Edits to a nanobody against HigB

The starting design is a 123-residue nanobody (VHH) that sits against several strands and neighbouring loops of the mRNA interferase HigB from Pseudomonadota.

Target sequence: MHLISNKALLDFSARQPAARIPLQTWRKAIETRSFVNYADIKNVFNATDRVGDYYIFGIGGNKYRVITWINFIQQKVYVRHVFTHQEYNKWKP

Starting design: QLQLQESGPGLVKPSETLSLTCTVSGGSVSNSLAAWGWIRQPPGKGLEWIGHIFVGESPDYNPSLENRVTISVDTSKNQFSLKLSSVTAADTAVYYCARIRSPTAENIGFSVRGQGTLVTVSS

Backbone model:
């Protein structure tokens, strides 16, 4: 899938340096694969949650959350937020 | 409470451009989390995803329509719009504006939808 955008991951990594490697590993895993639905995502990323309009990836042993909106038809992943676990717990979508 | 309302002509002549506007109330069209979009349902058929846009980003369109579709946002009016050019009778449908959930080939979802407006393409 095409990730839109790596800038969101890099901006988060600037304020959370320990997130850079796990987020870039996740990006590469997303960009080398195609997914057709939620079940297909869970086969690769079994800890992914579906909440409302979004797919939420747990990264770095659940230290970080990537909030995504996914166009499965166009194979595009839109990064909406990148949170620490604490930020995610306060977030109301 | 977020509400969406379609407006525009219910009758369009073949070869002309279908133009609809969605007015957003109870929320802001500038919400960067929202995929604002259009869905249609031709008579006796299922829902078809037309396209969507995140404010400030390039729109995504259904490949079957992409040559004829323009979706845009007017943040000053809290509105987003659809233009579908070169219409034929096959474009007759109920058109809905919506906050779109992640679409799949098999399932078009939305968290909020307008009431819908019938657009008939006829001479």
């Amino acid at each position: 899938m095409h990730l839109i955008s790596n800038k969101a991951l890099l901006d988060f990594s600037a304020r959370q340096p320990a997130a850079r490697i796990p987020l870039q590993t996740w990006r590469k895993a997303i960009e080398t694969r195609s997914f057709v639905n939620y079940a297909d995502i869970k086969n690769v990323f079994n800890a992914t949650d579906r909440v409302g309009d979004y797919y939420i990836f747990g990264i770095g042993g659940n230290k970080y959350r990537v909030i995504t909106w996914i166009n499965f038809i166009q194979q595009k992943v839109y990064v909406r937020h990148v949170f620490t676990h604490q930020e995610y717990n306060k977030w109301k979508p | 409470q977020l509400q969406l309302q379609e407006s525009g002509p219910g009758l369009v002549k073949p070869s002309e451009t279908l133009s609809l506007t969605c007015t957003v109330s109870g929320g802001s069209v500038s919400n960067s989390l929202a995929a604002w979009g259009w869905i249609r349902q031709p008579p006796g058929k299922g829902l078809e995803w037309i396209g969507h846009i995140f404010v400030g980003e390039s729109p995504d369109y259904n490949p079957s329509l992409e040559n004829r579709v323009t979706i845009s946002v007017d943040t000053s009016k809290n509105q987003f719009s659809l233009k579908l050019s070169s219409v034929t009778a096959a474009d007759t449908a109920v058109y809905y504006c919506a906050r779109i959930r992640s679409p799949t080939a098999e399932n078009i979802g939305f968290s909020v939808r307008g009431q819908g407006t019938l657009v008939t393409v006829s001479s």

Numbering is sequential along each chain and follows no antibody scheme. The binder's A35, H52, F54, I100 and P103, drawn from all three CDRs, gather around HigB W69. Salt bridges flank this patch: binder R99 and R101 pair with HigB D53, binder E57 with HigB R80, and binder D60 with HigB K76. All structures and effects on binding are a prediction model's presumably sensible guesses rather than measurements. Each mutant is made from, and compared with, the best design so far, called the reference.

1. L33->V/F54->E/D60->E is predicted to be very harmful. The mutant has no reliable placement, so only the old contacts offer clues: binder L33 lies against HigB R80 and H81, F54 against HigB W69, Y78 and R80, and D60 pairs with HigB K76. A carboxylate in the aromatic patch is a plausible cause, but the edits are not separated.

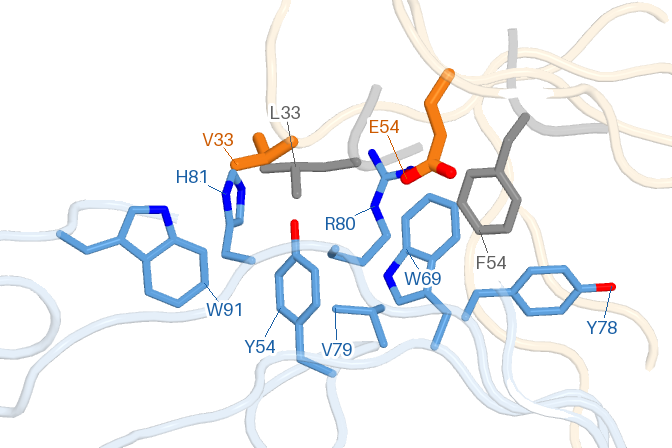
L33->V/F54->E near HigB W69, Y78, R80 and H81, with old side chains gray, new ones orange and target residues blue. Here and below, any dashes link polar atoms that lie close in one sampled model; the text goes by what most predictions agree on, which may be fewer bonds.

2. L33->F, in CDR1, is predicted to be harmless but no improvement, and the reference stays. The ring keeps leucine's contacts, including the backbone hydrogen bond to HigB Y54, and adds packing against HigB Y54, I67 and W91. There seems to be room here, though filling it brings no evident reward.

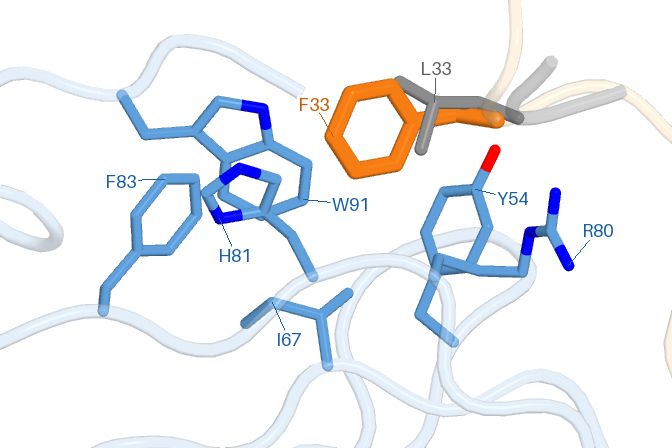
L33->F among HigB Y54, I67, R80, H81 and W91.

3. S32->R/I100->L/T104->D is expected to be a stronger binder and becomes the reference. Position 32 in CDR1 keeps its backbone hydrogen bond to HigB R80. In CDR3, L100 keeps the backbone bond to HigB W69 but loses isoleucine's packing there, while D104 rests on HigB F72 as threonine does. These contacts do not explain the gain, and no single edit can claim it.

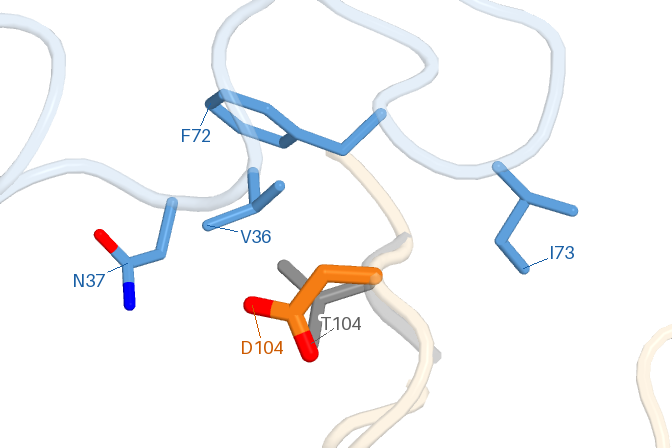
T104->D beside HigB V36, N37, F72 and I73.

4. R32->S/L100->I/N107->D gives what is expected to be a weaker binder. Two edits are reversions, and I100 regains its packing on HigB W69. Binder position 107, previously without a steady partner, forms a salt bridge with HigB R50, while binder S102 loses touch with HigB F72. The cost could lie in any of the edits; a new salt bridge does not guarantee a gain.

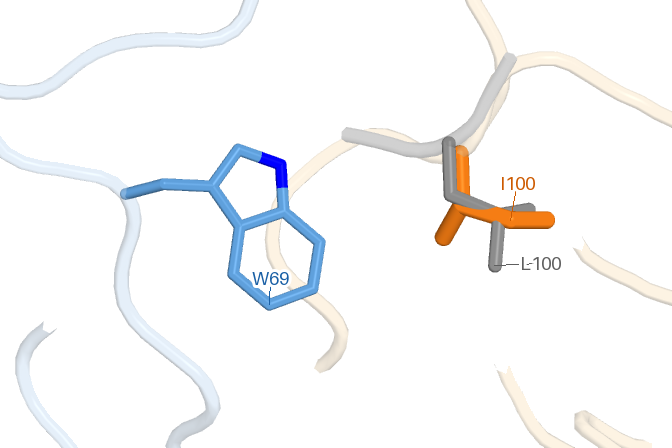
L100->I next to HigB W69.

5. F54->I, in CDR2, is predicted to be severely damaging. Phenylalanine spans HigB W69, Y78 and R80, and with isoleucine the model cannot settle on a complex. Hydrophobicity alone appears insufficient: a side chain branched close to the backbone may fit poorly where a flat ring lies well.

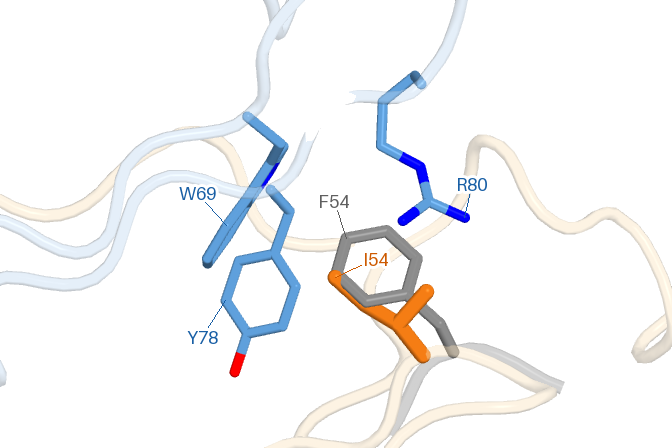
F54->I with HigB W69, Y78 and R80.

6. In CDR3, L100->E/P103->M/A105->P is predicted to be highly damaging, leaving the pose uncertain. In the reference, L100 and P103 both meet HigB W69, and A105 only grazes HigB I73. A charge near the tryptophan may be costly, and removing one proline while adding another could reshape the loop.

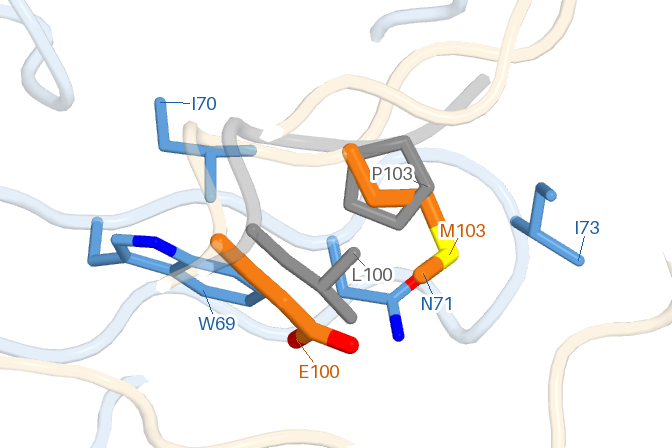
L100->E/P103->M near HigB W69, I70, N71 and I73.

7. The single CDR3 edit S102->K is predicted to be very harmful. Serine tucks against HigB Y55, I70 and F72 and hydrogen-bonds to the backbone of that I70. Lysine yields no trustworthy complex, probably because it is too long for a site suited to a small hydroxyl.

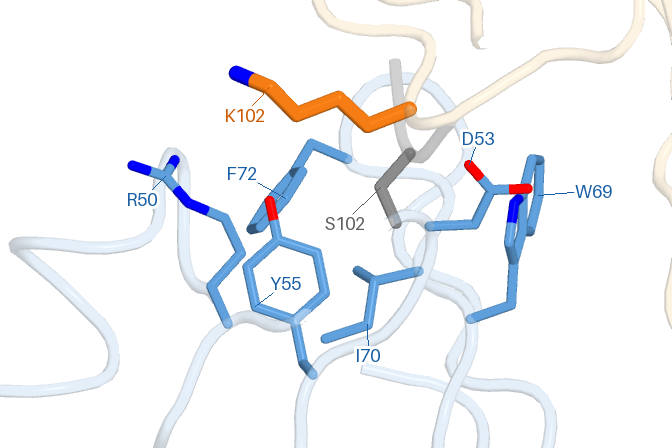
S102->K amid HigB D53, Y55, I70 and F72.

8. With A34->Y/H52->W/R101->E, the design is expected to be a far weaker binder, and its placement is unresolved. Binder A34 just brushes HigB Y54 and H52 lies against HigB W69 and Y78, so larger rings may crowd both spots. Reversing the charge at 101 would also set an acid against HigB D53. Any of these could contribute.

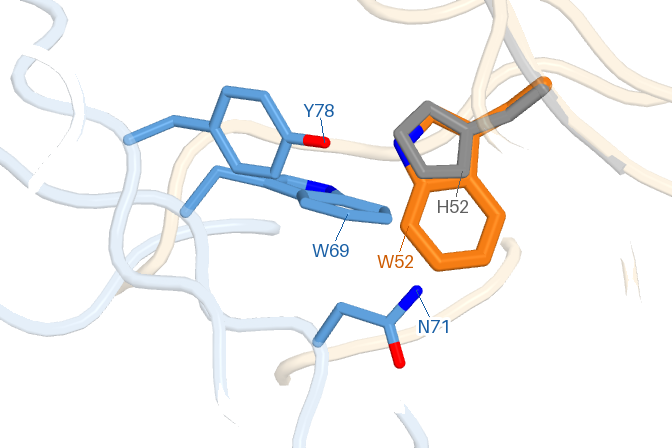
H52->W, laid onto the reference's pose, with HigB W69, N71 and Y78.

9. F54->L is predicted to be tolerated, about level with the reference, which keeps phenylalanine. Leucine still reaches HigB W69, Y78 and R80, although CDR1 adjusts: binder L33 trades its contacts with HigB Y54, R80 and H81 for W91, and binder R32 nears the like charge of HigB R80. The contrast with isoleucine suggests that shape matters at 54 more than aromaticity.

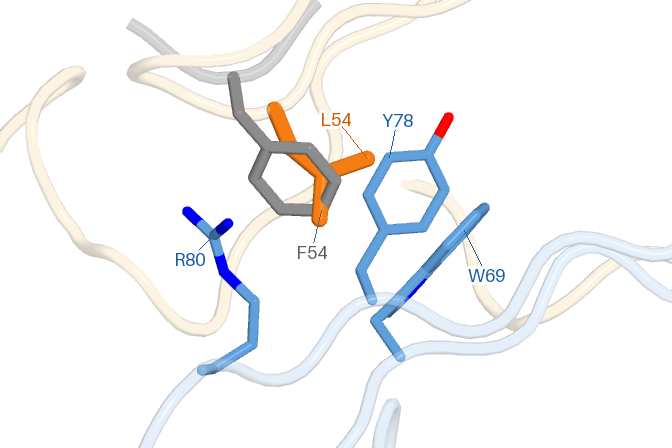
F54->L with HigB W69, Y78 and R80.

10. F54->G is predicted to be very damaging, and no dependable pose emerges. Glycine leaves no side chain to cover HigB W69, Y78 and R80, which supports the inference that this spot needs well-fitted nonpolar bulk.

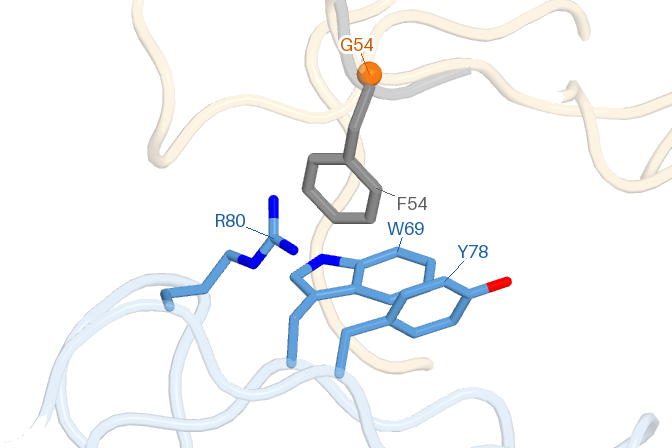
F54->G, overlaid on the reference's pose, with HigB W69, Y78 and R80.

11. E57->D, in CDR2, is predicted to be helpful and is carried forward. The shorter acid keeps the salt bridge to HigB R80, perhaps with less flexibility to give up. Elsewhere, binder D60 gains a hydrogen bond to HigB N71, while binder W49, S102 and P103 lose packing on HigB Q74, F72 and N71 respectively, so the contacts give no clear explanation.

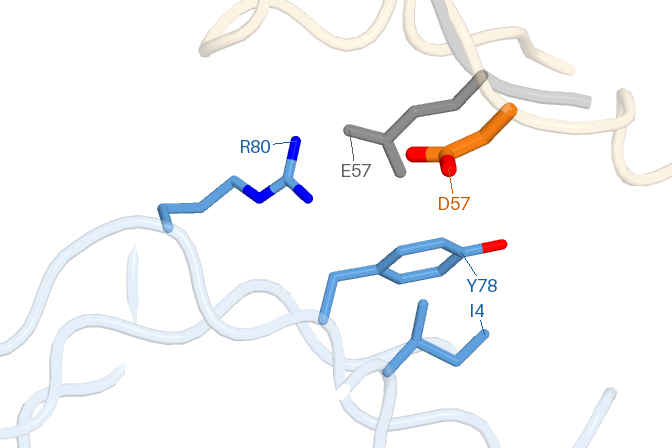
E57->D beside HigB I4, Y78 and R80.

12. F54->V/D60->T/S102->R is expected to be a much weaker binder and cannot be placed with confidence. Valine branches early, like isoleucine, and arginine is long and charged, like lysine, so both echo earlier losses at these positions. Threonine also cannot replace binder D60's salt bridge to HigB K76. Each edit's share is unknown.

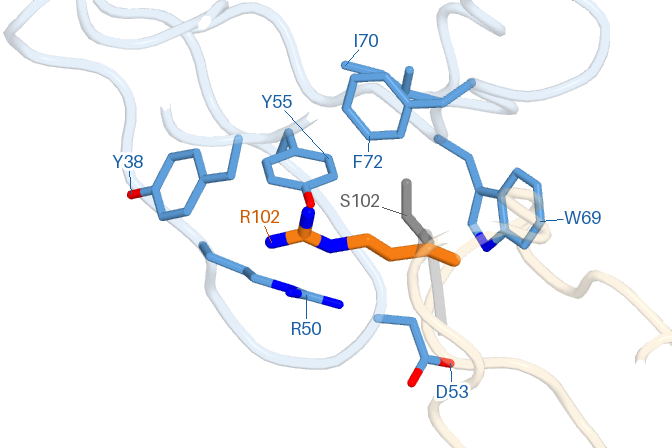
S102->R, laid onto the reference's pose, among HigB R50, D53, Y55 and I70.

13. In CDR1, A35->L is predicted to be severely harmful. Alanine's methyl group sits directly on HigB W69, and the leucine mutant finds no convincing fit. The likely reason is too little space beside the tryptophan.

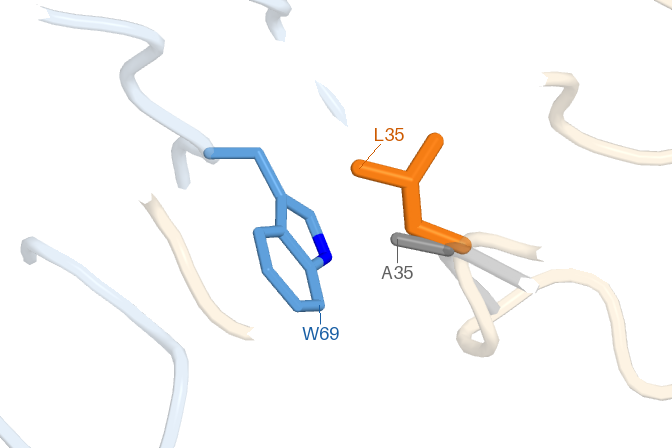
A35->L next to HigB W69.

14. P103->F is predicted to be highly advantageous and joins the reference. Proline touches HigB W69 and makes a backbone hydrogen bond to HigB Y55. Phenylalanine lies against HigB W69, N71 and I73, and its backbone pairs with those of HigB I70 and F72. The ring probably fills the surface better, while the amide hydrogen that proline lacks may allow strand-like pairing. Binder framework residues W49 and P63 also gain contact with HigB Q74, though W49 leaves HigB I73 and binder D60 loses its bond to HigB N71.

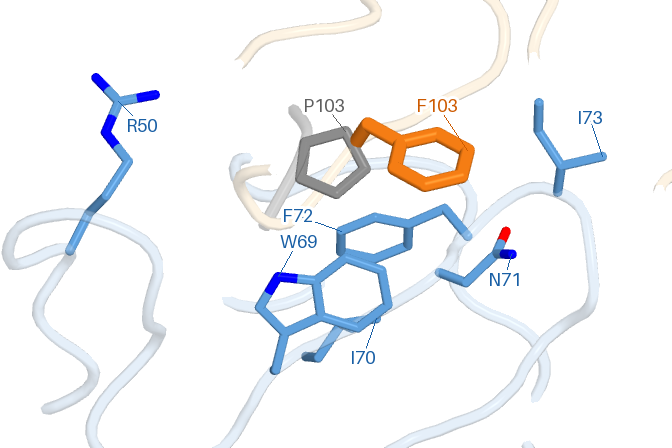
P103->F with HigB W69, I70, N71, F72 and I73.

15. R101->Y, in CDR3, is predicted to be harmful. Tyrosine still touches HigB D53 but cannot form arginine's salt bridge, and renewed contact between binder W49 and HigB I73 does not compensate. The positive charge seems to be what counts.

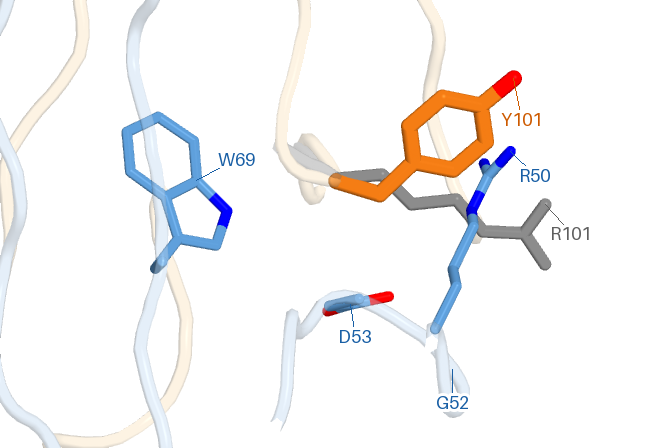
R101->Y near HigB R50, G52 and D53.

16. The mutant L33->F/L100->E/F103->M is expected to be a far weaker binder. E100 touches HigB W69 but loses the backbone bond to it. M103 retains the backbone pairing without the ring's packing, and binder R101 and S102 lose their salt bridge and backbone pairing, respectively, with HigB D53. Since L33->F alone is neutral in the starting design, suspicion falls on the CDR3 edits.

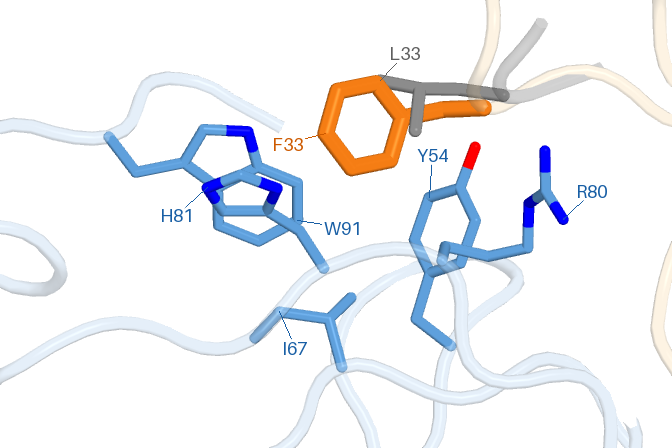
L33->F beside HigB Y54, R80, H81 and W91.

17. A35->V is predicted to be damaging and is not kept. Valine still meets HigB W69, but binder L33 loses its packing on HigB R80, as if the added bulk nudges CDR1. Together with leucine's larger penalty, this suggests a cost that grows with size.

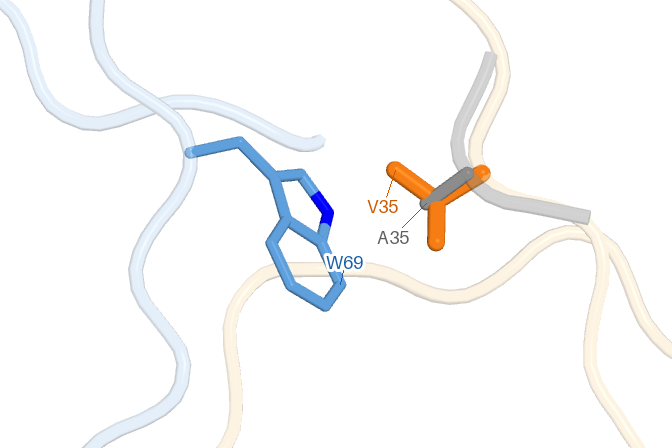
A35->V next to HigB W69.

The best design overall is mutant 14, which carries S32->R/E57->D/I100->L/P103->F/T104->D. It is expected to be a much stronger binder than the start, and its interface is modelled with confidence.

Final design: QLQLQESGPGLVKPSETLSLTCTVSGGSVSNRLAAWGWIRQPPGKGLEWIGHIFVGDSPDYNPSLENRVTISVDTSKNQFSLKLSSVTAADTAVYYCARLRSFDAENIGFSVRGQGTLVTVSS

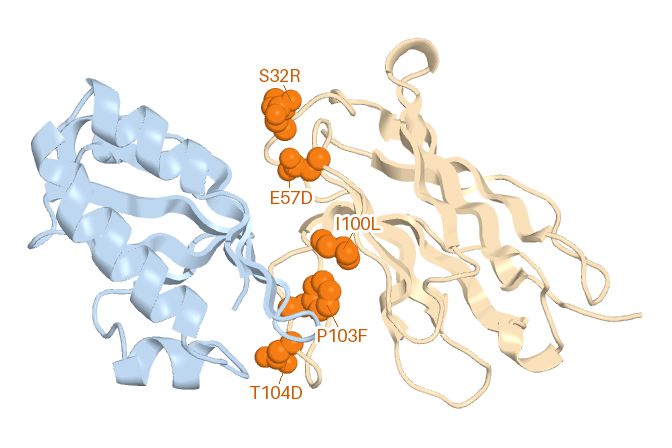
The whole final complex, with HigB pale blue, the binder pale orange and side chains that differ from the start as orange spheres.

The predictions favor a binder that fits closely around HigB W69. On the binder, that means phenylalanine at 103, with its backbone paired to HigB I70 and F72, phenylalanine or leucine at 54, and small residues at the apparently tight spots, alanine at 35 and serine at 102. Around this core they favor complementary charges: arginine at 101 for HigB D53 and aspartate at 57 for HigB R80. Binder D60 pairs with HigB K76 but is never edited alone, and R32, L100 and D104 are supported only as a group. Position 33 accepts leucine or phenylalanine. The changes to avoid are added bulk at 35, isoleucine or glycine at 54, a long basic side chain at 102, loss of the positive charge at 101 and, less certainly, an acid at 100.